# Reshaping a minibinder against an Anaerocolumna acetyltransferase

The target is an acetyltransferase (GNAT) domain-containing protein from Anaerocolumna, and the binder has 83 residues. All structures and outcomes here are computed rather than measured.

Target: MVEGKFLRSEDGFSDSLKIRKKVFVEEMGFTVESVMDEWDSIAEHVIVYNEEHKIVAAGRLTLMDKQFWISQVAVLKEERGKYYGDFVVRMLVDRVFRNNGQEIWVKADENTFLFFAKIGFTAIENVPDEKEYKWVIMNLNKCNLFKKCGK

Starting design: MSIYRLEIVENEEEAEKVLLEAVDDALKEPDVHRFVQIVIEEDGDTVYITLEDGKANIITRRGGEEAEREEVDLEELRRRLRR

Predicted structure:
Amino acid sequence: MVEGKFLRSEDGFSDSLKIRKKVFVEEMGFTVESVMDEWDSIAEHVIVYNEEHKIVAAGRLTLMDKQFWISQVAVLKEERGKYYGDFVVRMLVDRVFRNNGQEIWVKADENTFLFFAKIGFTAIENVPDEKEYKWVIMNLNKCNLFKKCGK
Amino acid sequence: MSIYRLEIVENEEEAEKVLLEAVDDALKEPDVHRFVQIVIEEDGDTVYITLEDGKANIITRRGGEEAEREEVDLEELRRRLRR
Repeated sequence: MVEGKFLRSEDGFSDSLKIRKKVFVEEMGFTVESVMDEWDSIAEHVIVYNEEHKIVAAGRLTLMDKQFWISQVAVLKEERGKYYGDFVVRMLVDRVFRNNGQEIWVKADENTFLFFAKIGFTAIENVPDEKEYKWVIMNLNKCNLFKKCGK
Repeated sequence: MSIYRLEIVENEEEAEKVLLEAVDDALKEPDVHRFVQIVIEEDGDTVYITLEDGKANIITRRGGEEAEREEVDLEELRRRLRR
């Protein structure tokens, strides 16, 4: 049985950071400084265990200026293609909607755009792209997810 | 803290059996959030099901677009699956 949980604030977020470092630093070559930021101390962090009870995926939810943002979604290379990243994002979405949030934001690039789109995120018109990176701001609205959005 | 469980079904022939087991488990452990994802490879269709708070929310996507949604009580869903 695949299991996911939110890390308790008293336990910190070292388990999620470990997954981030394996993916973003060891695999992708980013610096250690680039995979942590000041939002980590106030964020909600999730981890996913595979059926062998090993931690294989992580993600993060922040509330910034009344907007919920998903970030730091990471899945170990050897564990990809098993829907663990999808599960991370859906757990975070469930947390937002359970707490009366109506929408959720992500930054996607060419490598992650289709992943978020398959979950139900849509690109936002009129959001400027950064010239050095092709980032797209994407949004998931509670109404769009459940088809029965009123106008 | 809240516990989440995921079941993935890539074999359509076993989908109802796996879903029935998940519904039975959800009724026994109502505090656990359960997600069931049924993947239909050839058509790009998926069925995504949440089992939470005594209810199932069933979302069907066709060609990657949301096509239909149903909400049903877990006990009613169990009756349907056992028929």

The binder's first strand runs along the target's N-terminal strand, with binder Tyr4 and Leu6 hydrogen-bonding, backbone to backbone, to target Gly4 and Val2. Binder Tyr4, Leu6 and Phe35 cover Phe87 on a target helix. Farther along that helix, target Arg98 meets binder His33, Glu52 and Asp53, while binder Ile59 and Arg69 reach target Phe146. Each step mutates the best design so far and is compared with it.

## 1. V39I/E66L

For V39I/E66L, predicted binding is higher. In binder strand 2, Ile39 keeps valine's contact with target Tyr83. In strand 5, Leu66 gives up target Lys147, while binder Ile59 gains target Leu145. Better hydrophobic packing may be responsible, and both mutations carry forward.

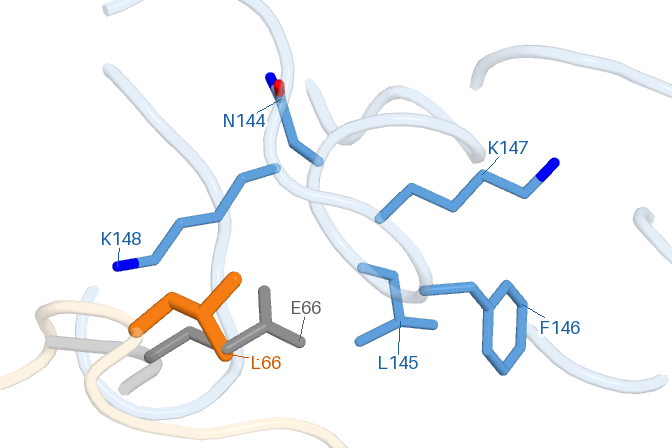
E66L beside target Asn144 through Lys148, with the old side chain gray, the new one orange and target residues blue. Only one of the repeated predictions is pictured each time, with dashes for its possible hydrogen bonds; the text follows the consensus of the predictions, so the two can differ.

## 2. S2A/D53G

Calculations indicate that S2A/D53G strongly disfavors complex formation. Binder Ser2 only grazed the target, but loop residue Asp53 formed a salt bridge with target Arg98, which glycine cannot. That loss is a plausible cause.

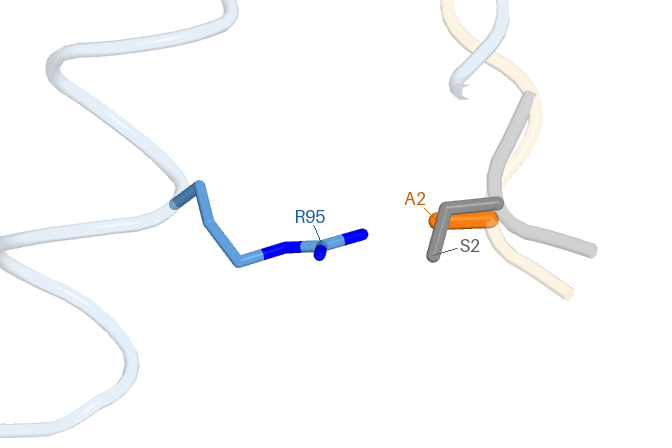
S2A near target Arg95.

## 3. D53E/A67S

D53E/A67S weakens predicted binding. The binder's longer Glu53 still pairs with target Arg98, but binder His33 loses its hydrogen bond to that arginine, and Ser67 makes no lasting contact. Geometry around the arginine may matter as well as charge.

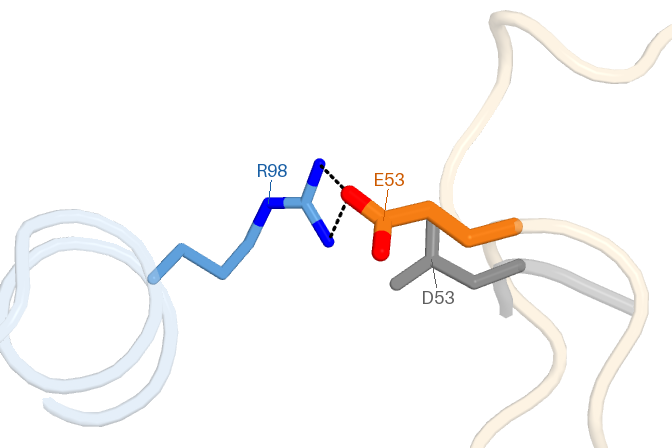
D53E with target Arg98.

## 4. R61Q/R69V

What R61Q/R69V does to modelled binding is leave it about as is. Binder position 61, in strand 4, switches its hydrogen bond from the backbone of target Asn144 to that of Lys118. Binder Val69 loses arginine's hydrogen bond to target Phe146 but still touches it. Neither mutation is kept.

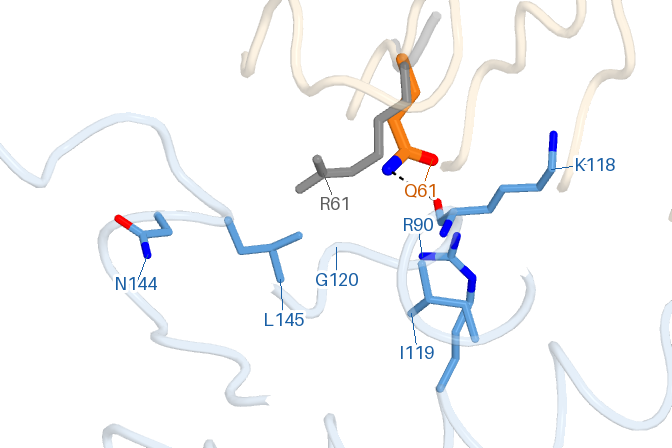
R61Q among target Arg90, Lys118 and Asn144.

## 5. S2Y/E7M/E52K/I59L

The computed verdict on S2Y/E7M/E52K/I59L is a setback. Binder Lys52 trades a salt bridge with target Arg98 for one with Asp94, and Tyr2 merely brushes that arginine. Binder Met7 lets go of target Met1, and Leu59 of target Leu145 and Phe146. The lost packing may outweigh the new pairing.

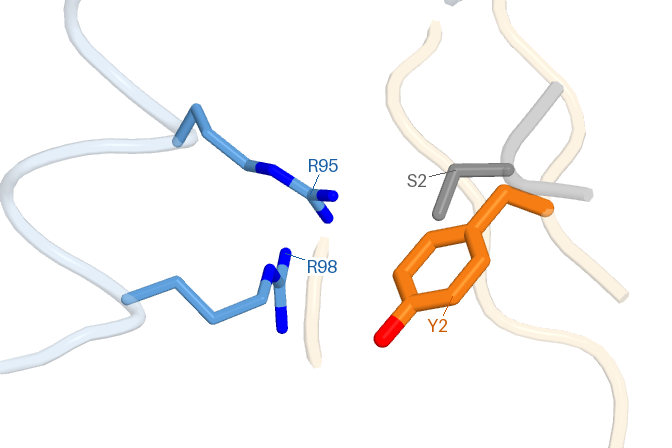
S2Y near target Arg95 and Arg98.

## 6. R5K/Q37R/E52F/D53W

R5K/Q37R/E52F/D53W is likely a large setback. Binder Phe52 and Trp53 give up the salt bridges to target Arg98, and Lys5 loses the one to target Glu3. Binder Arg37 pairs with target Asp86 but sits near the like-charged Arg90. Stripping the acids from around the target's Arg98 is probably costly.

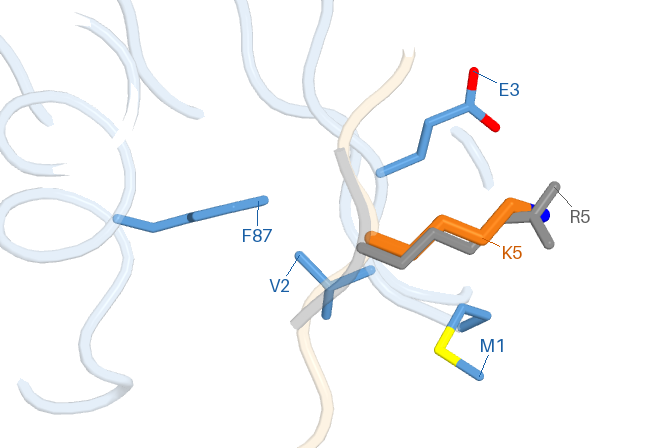
R5K beside target Met1, Val2 and Glu3.

## 7. Y4F/Y48I

For Y4F/Y48I, predicted binding is much lower. Binder Phe4 keeps the strand pairing, but lacks the hydroxyl that bonded to target Asp94 and slips off target Phe87. In strand 3, binder Ile48 loses tyrosine's contact with target Arg90. This step cannot apportion the damage.

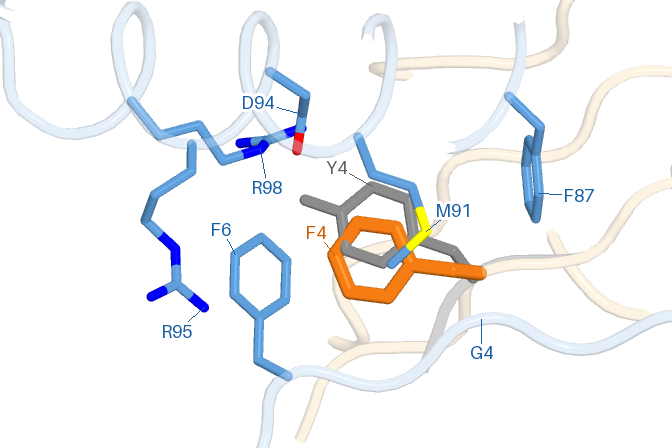
Y4F among target Phe6, Phe87, Met91 and Asp94.

## 8. I3L/E42R

Calculations indicate that I3L/E42R heavily disfavors the complex. Binder Leu3 loosens its contact with target Glu3, and loop position 42 stays clear of the target. Binder Tyr4 also loses target Phe87 and Asp94, so the effect may be indirect.

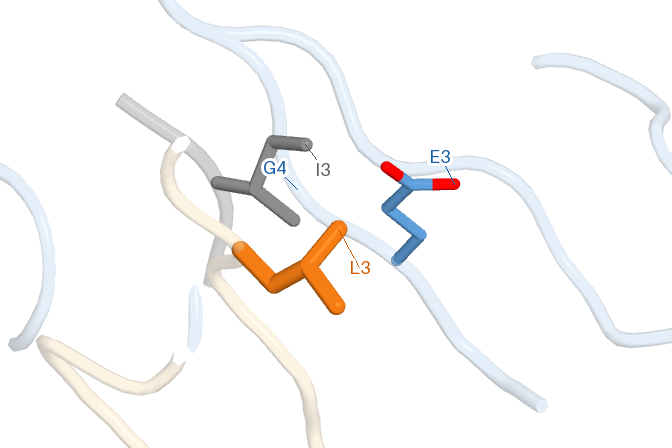
I3L beside target Glu3 and Gly4.

## 9. I3E/Y4L/I39W/R69E

I3E/Y4L/I39W/R69E sharply weakens predicted binding. The variant cannot be placed reliably, so its contacts are unknown. It removes binder Tyr4's ring, puts an acid where binder Ile3 met target Glu3, and adds bulk where binder Ile39 met target Tyr83. Any of these could contribute.

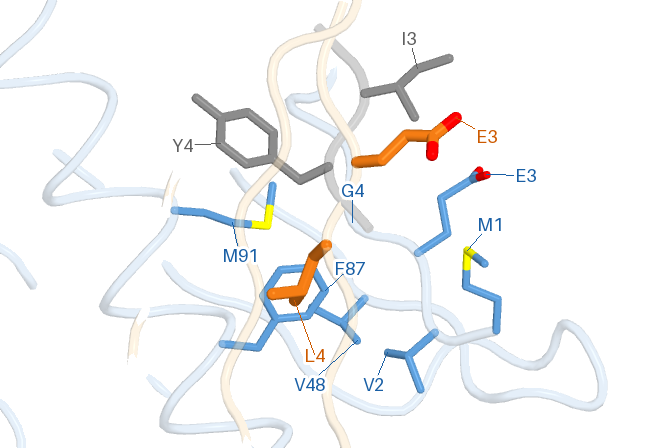
Y4L and I3E, laid onto the earlier design's pose, near target Glu3, Phe87 and Met91.

## 10. Y4V/L6Y

What Y4V/L6Y does to modelled binding is weaken it greatly. Again the placement is uncertain. Both binder positions paired with the target strand and covered target Phe87, so shrinking one while enlarging the other may spoil that fit.

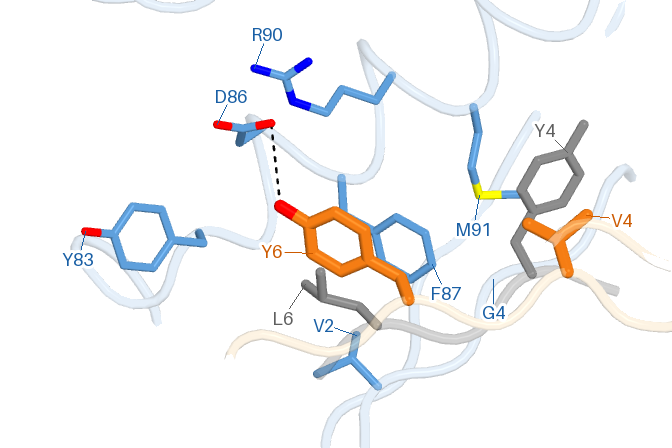
Y4V and L6Y near target Val2, Gly4 and Phe87.

## 11. E41L/G44Y

The computed verdict on E41L/G44Y is an improvement. Binder Leu41, in a loop, makes no lasting contact, and Tyr44 just skims target Tyr83. Elsewhere, binder Leu6 gains target Tyr83 and Tyr84, and binder His33 bonds to target Asp94. The benefit may be indirect, though Leu6 made the same gains in steps 7 and 8. Both mutations carry forward.

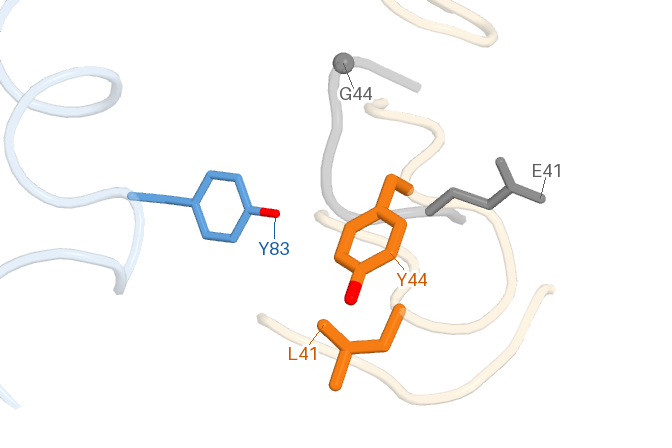
G44Y and E41L near target Tyr83, with the old binder laid onto the new pose.

## 12. L6Y/H33K

L6Y/H33K is likely a major setback. Binder Tyr6 bonds to target Asp86 but leaves Tyr84, while binder Lys33 loses histidine's hydrogen bonds to target Asp94 and Arg98. The pose shifts, and binder Phe35 comes off the helix. Extra bulk at 6 and positive charge at 33 are both suspects.

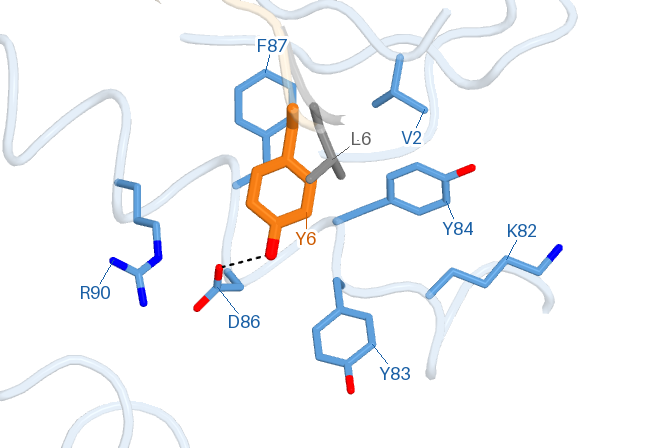
L6Y among target Tyr83, Tyr84, Asp86 and Phe87.

## 13. R5E/Y48L

For R5E/Y48L, predicted binding is roughly steady. Binder Glu5 still touches target Met1 despite the reversed charge. Binder Leu48 loses tyrosine's hydrogen bond to target Arg90 but, unlike isoleucine in step 7, stays against it. Neither mutation is kept.

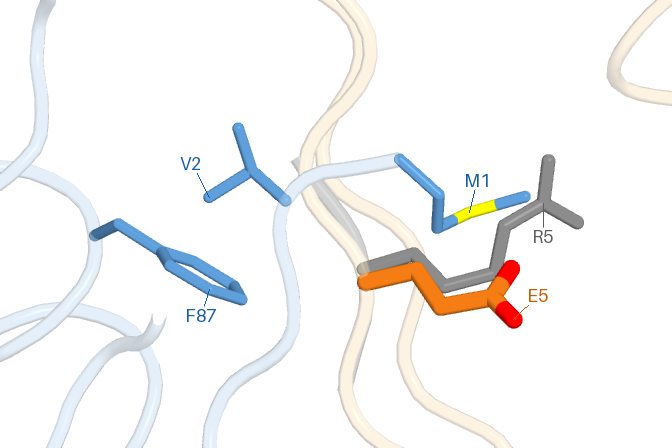
R5E near target Met1 and Val2.

## 14. Y4E/R5E/A15L/L66N

Calculations indicate that Y4E/R5E/A15L/L66N strongly disfavors complex formation. No dependable pose emerges. R5E was just tolerated, whereas binder Glu4 would bring an acid to a largely hydrophobic site beside target Asp94. That seems the likeliest cause, though the binder's helical Leu15 and Asn66 are not excluded.

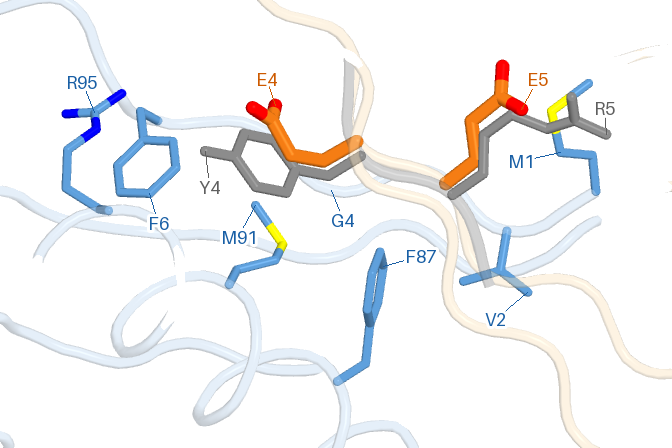
Y4E and R5E near target Met1, Phe6, Phe87 and Met91.

## 15. Y4F/R5H

Y4F/R5H leaves predicted binding essentially unchanged. Binder Phe4 loses the hydrogen bond to target Asp94 but this time keeps all of tyrosine's packing, and His5 touches target Met1 and Glu3. The ring therefore seems more important than the hydroxyl, which casts suspicion on Y48I in step 7, although the backgrounds differ. Neither mutation is kept.

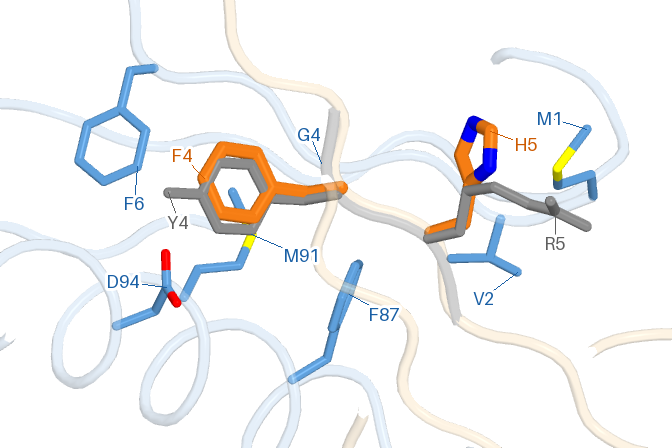
Y4F and R5H with target Met1, Phe6, Phe87 and Asp94.

## 16. S2Q/Y4S/F35L/L66R

What S2Q/Y4S/F35L/L66R does to modelled binding is weaken it severely. Binder Ser4 retains the strand pairing but leaves target Phe6, Phe87 and Asp94, and binder Leu35 leaves target Phe87 and Arg90. New hydrogen bonds from binder Gln2 to target Arg95, and binder Arg66 to the target backbone, apparently cannot replace the aromatic packing.

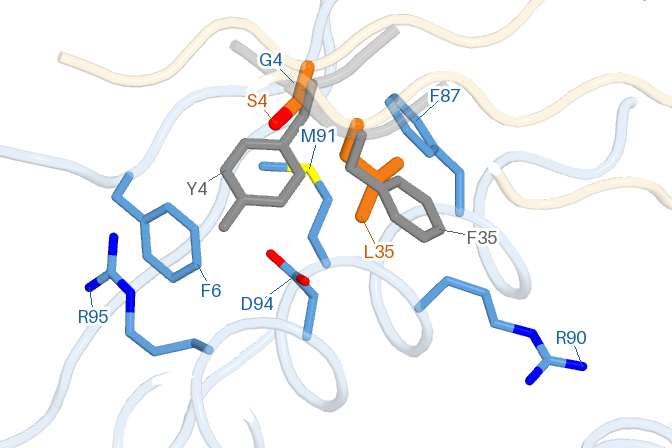
Y4S and F35L facing target Phe6, Phe87, Arg90 and Met91.

## 17. I39F/I59L

The computed verdict on I39F/I59L is a large setback. Binder Phe39 still meets target Tyr83, but Leu59 loses target Phe146, as in step 5. Isoleucine's branching may suit that strand position better, though bulk at 39 could also contribute.

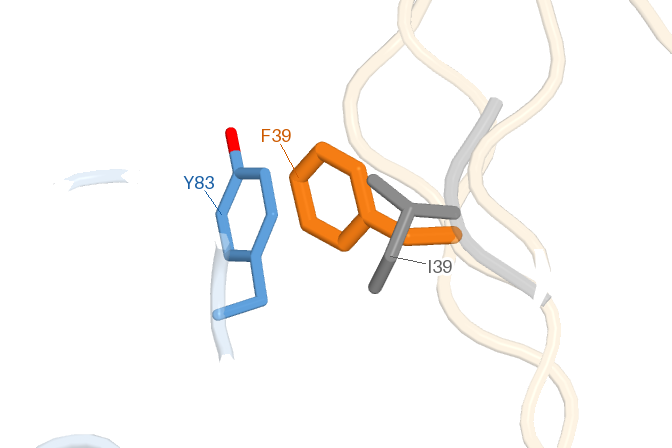
I39F beside target Tyr83.

## 18. S2E/E7K/R61E/L66E

S2E/E7K/R61E/L66E is likely an improvement. Binder Glu2 forms salt bridges with target Arg95 and Arg98, and binder Lys7 with target Glu51. Binder Glu61 turns a like-charge encounter with target Arg90 into a salt bridge. Position 66 reverts to glutamate and only grazes the target. Better charge matching probably explains the gain, and all are kept.

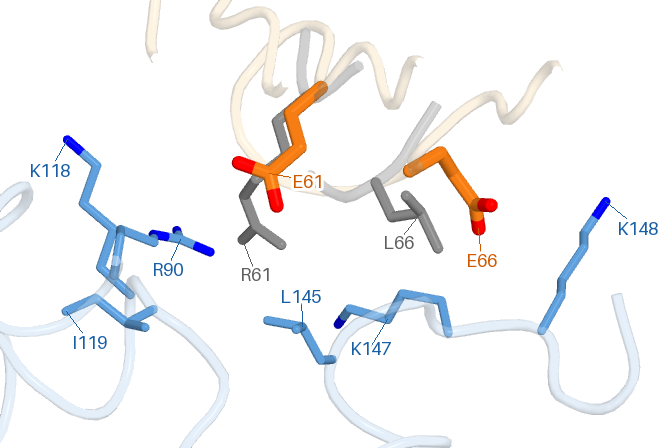
R61E and L66E near target Arg90, Lys118, Lys147 and Lys148.

## The final design

Step 18 gives the overall best design, carrying S2E/E7K/V39I/E41L/G44Y/R61E relative to the start. It is predicted to bind far better than the starting design, with a confidently modelled interface.

Final design: MEIYRLKIVENEEEAEKVLLEAVDDALKEPDVHRFVQIIILEDYDTVYITLEDGKANIITERGGEEAEREEVDLEELRRRLRR

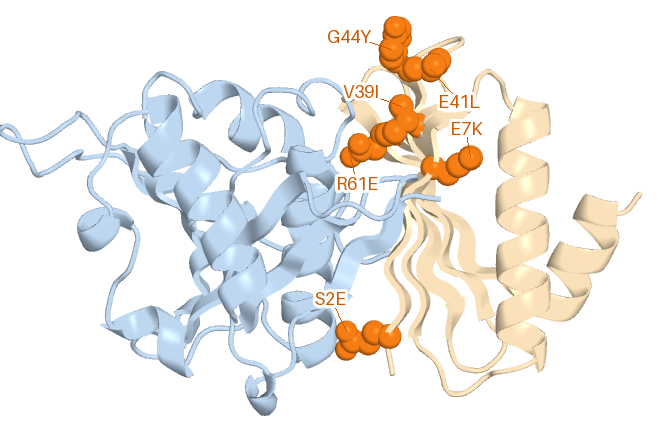
The final complex, with the target pale blue, the binder pale orange and side chains that differ from the start as orange spheres.

## What this target wants

The predictions favor a binder that pairs with the target's N-terminal strand and covers Phe87 on the nearby helix. That means an aromatic ring at binder position 4, tyrosine or phenylalanine, supported by Leu6 and Phe35. They also favor binder Ile39 against target Tyr83, binder Ile59 against target Phe146, and tyrosine or leucine at binder position 48 against target Arg90.

Around this core, they favor acids at binder positions 2, 52 and 61 facing the target's arginines, binder Lys7 facing target Glu51, and binder His33 between target Asp94 and Arg98. Binder position 5 is comparatively forgiving.

They disfavor non-aromatic residues at binder position 4, tyrosine at 6, leucine at 59 and replacing Asp53. Because every mutation came with others, these individual preferences remain inferences.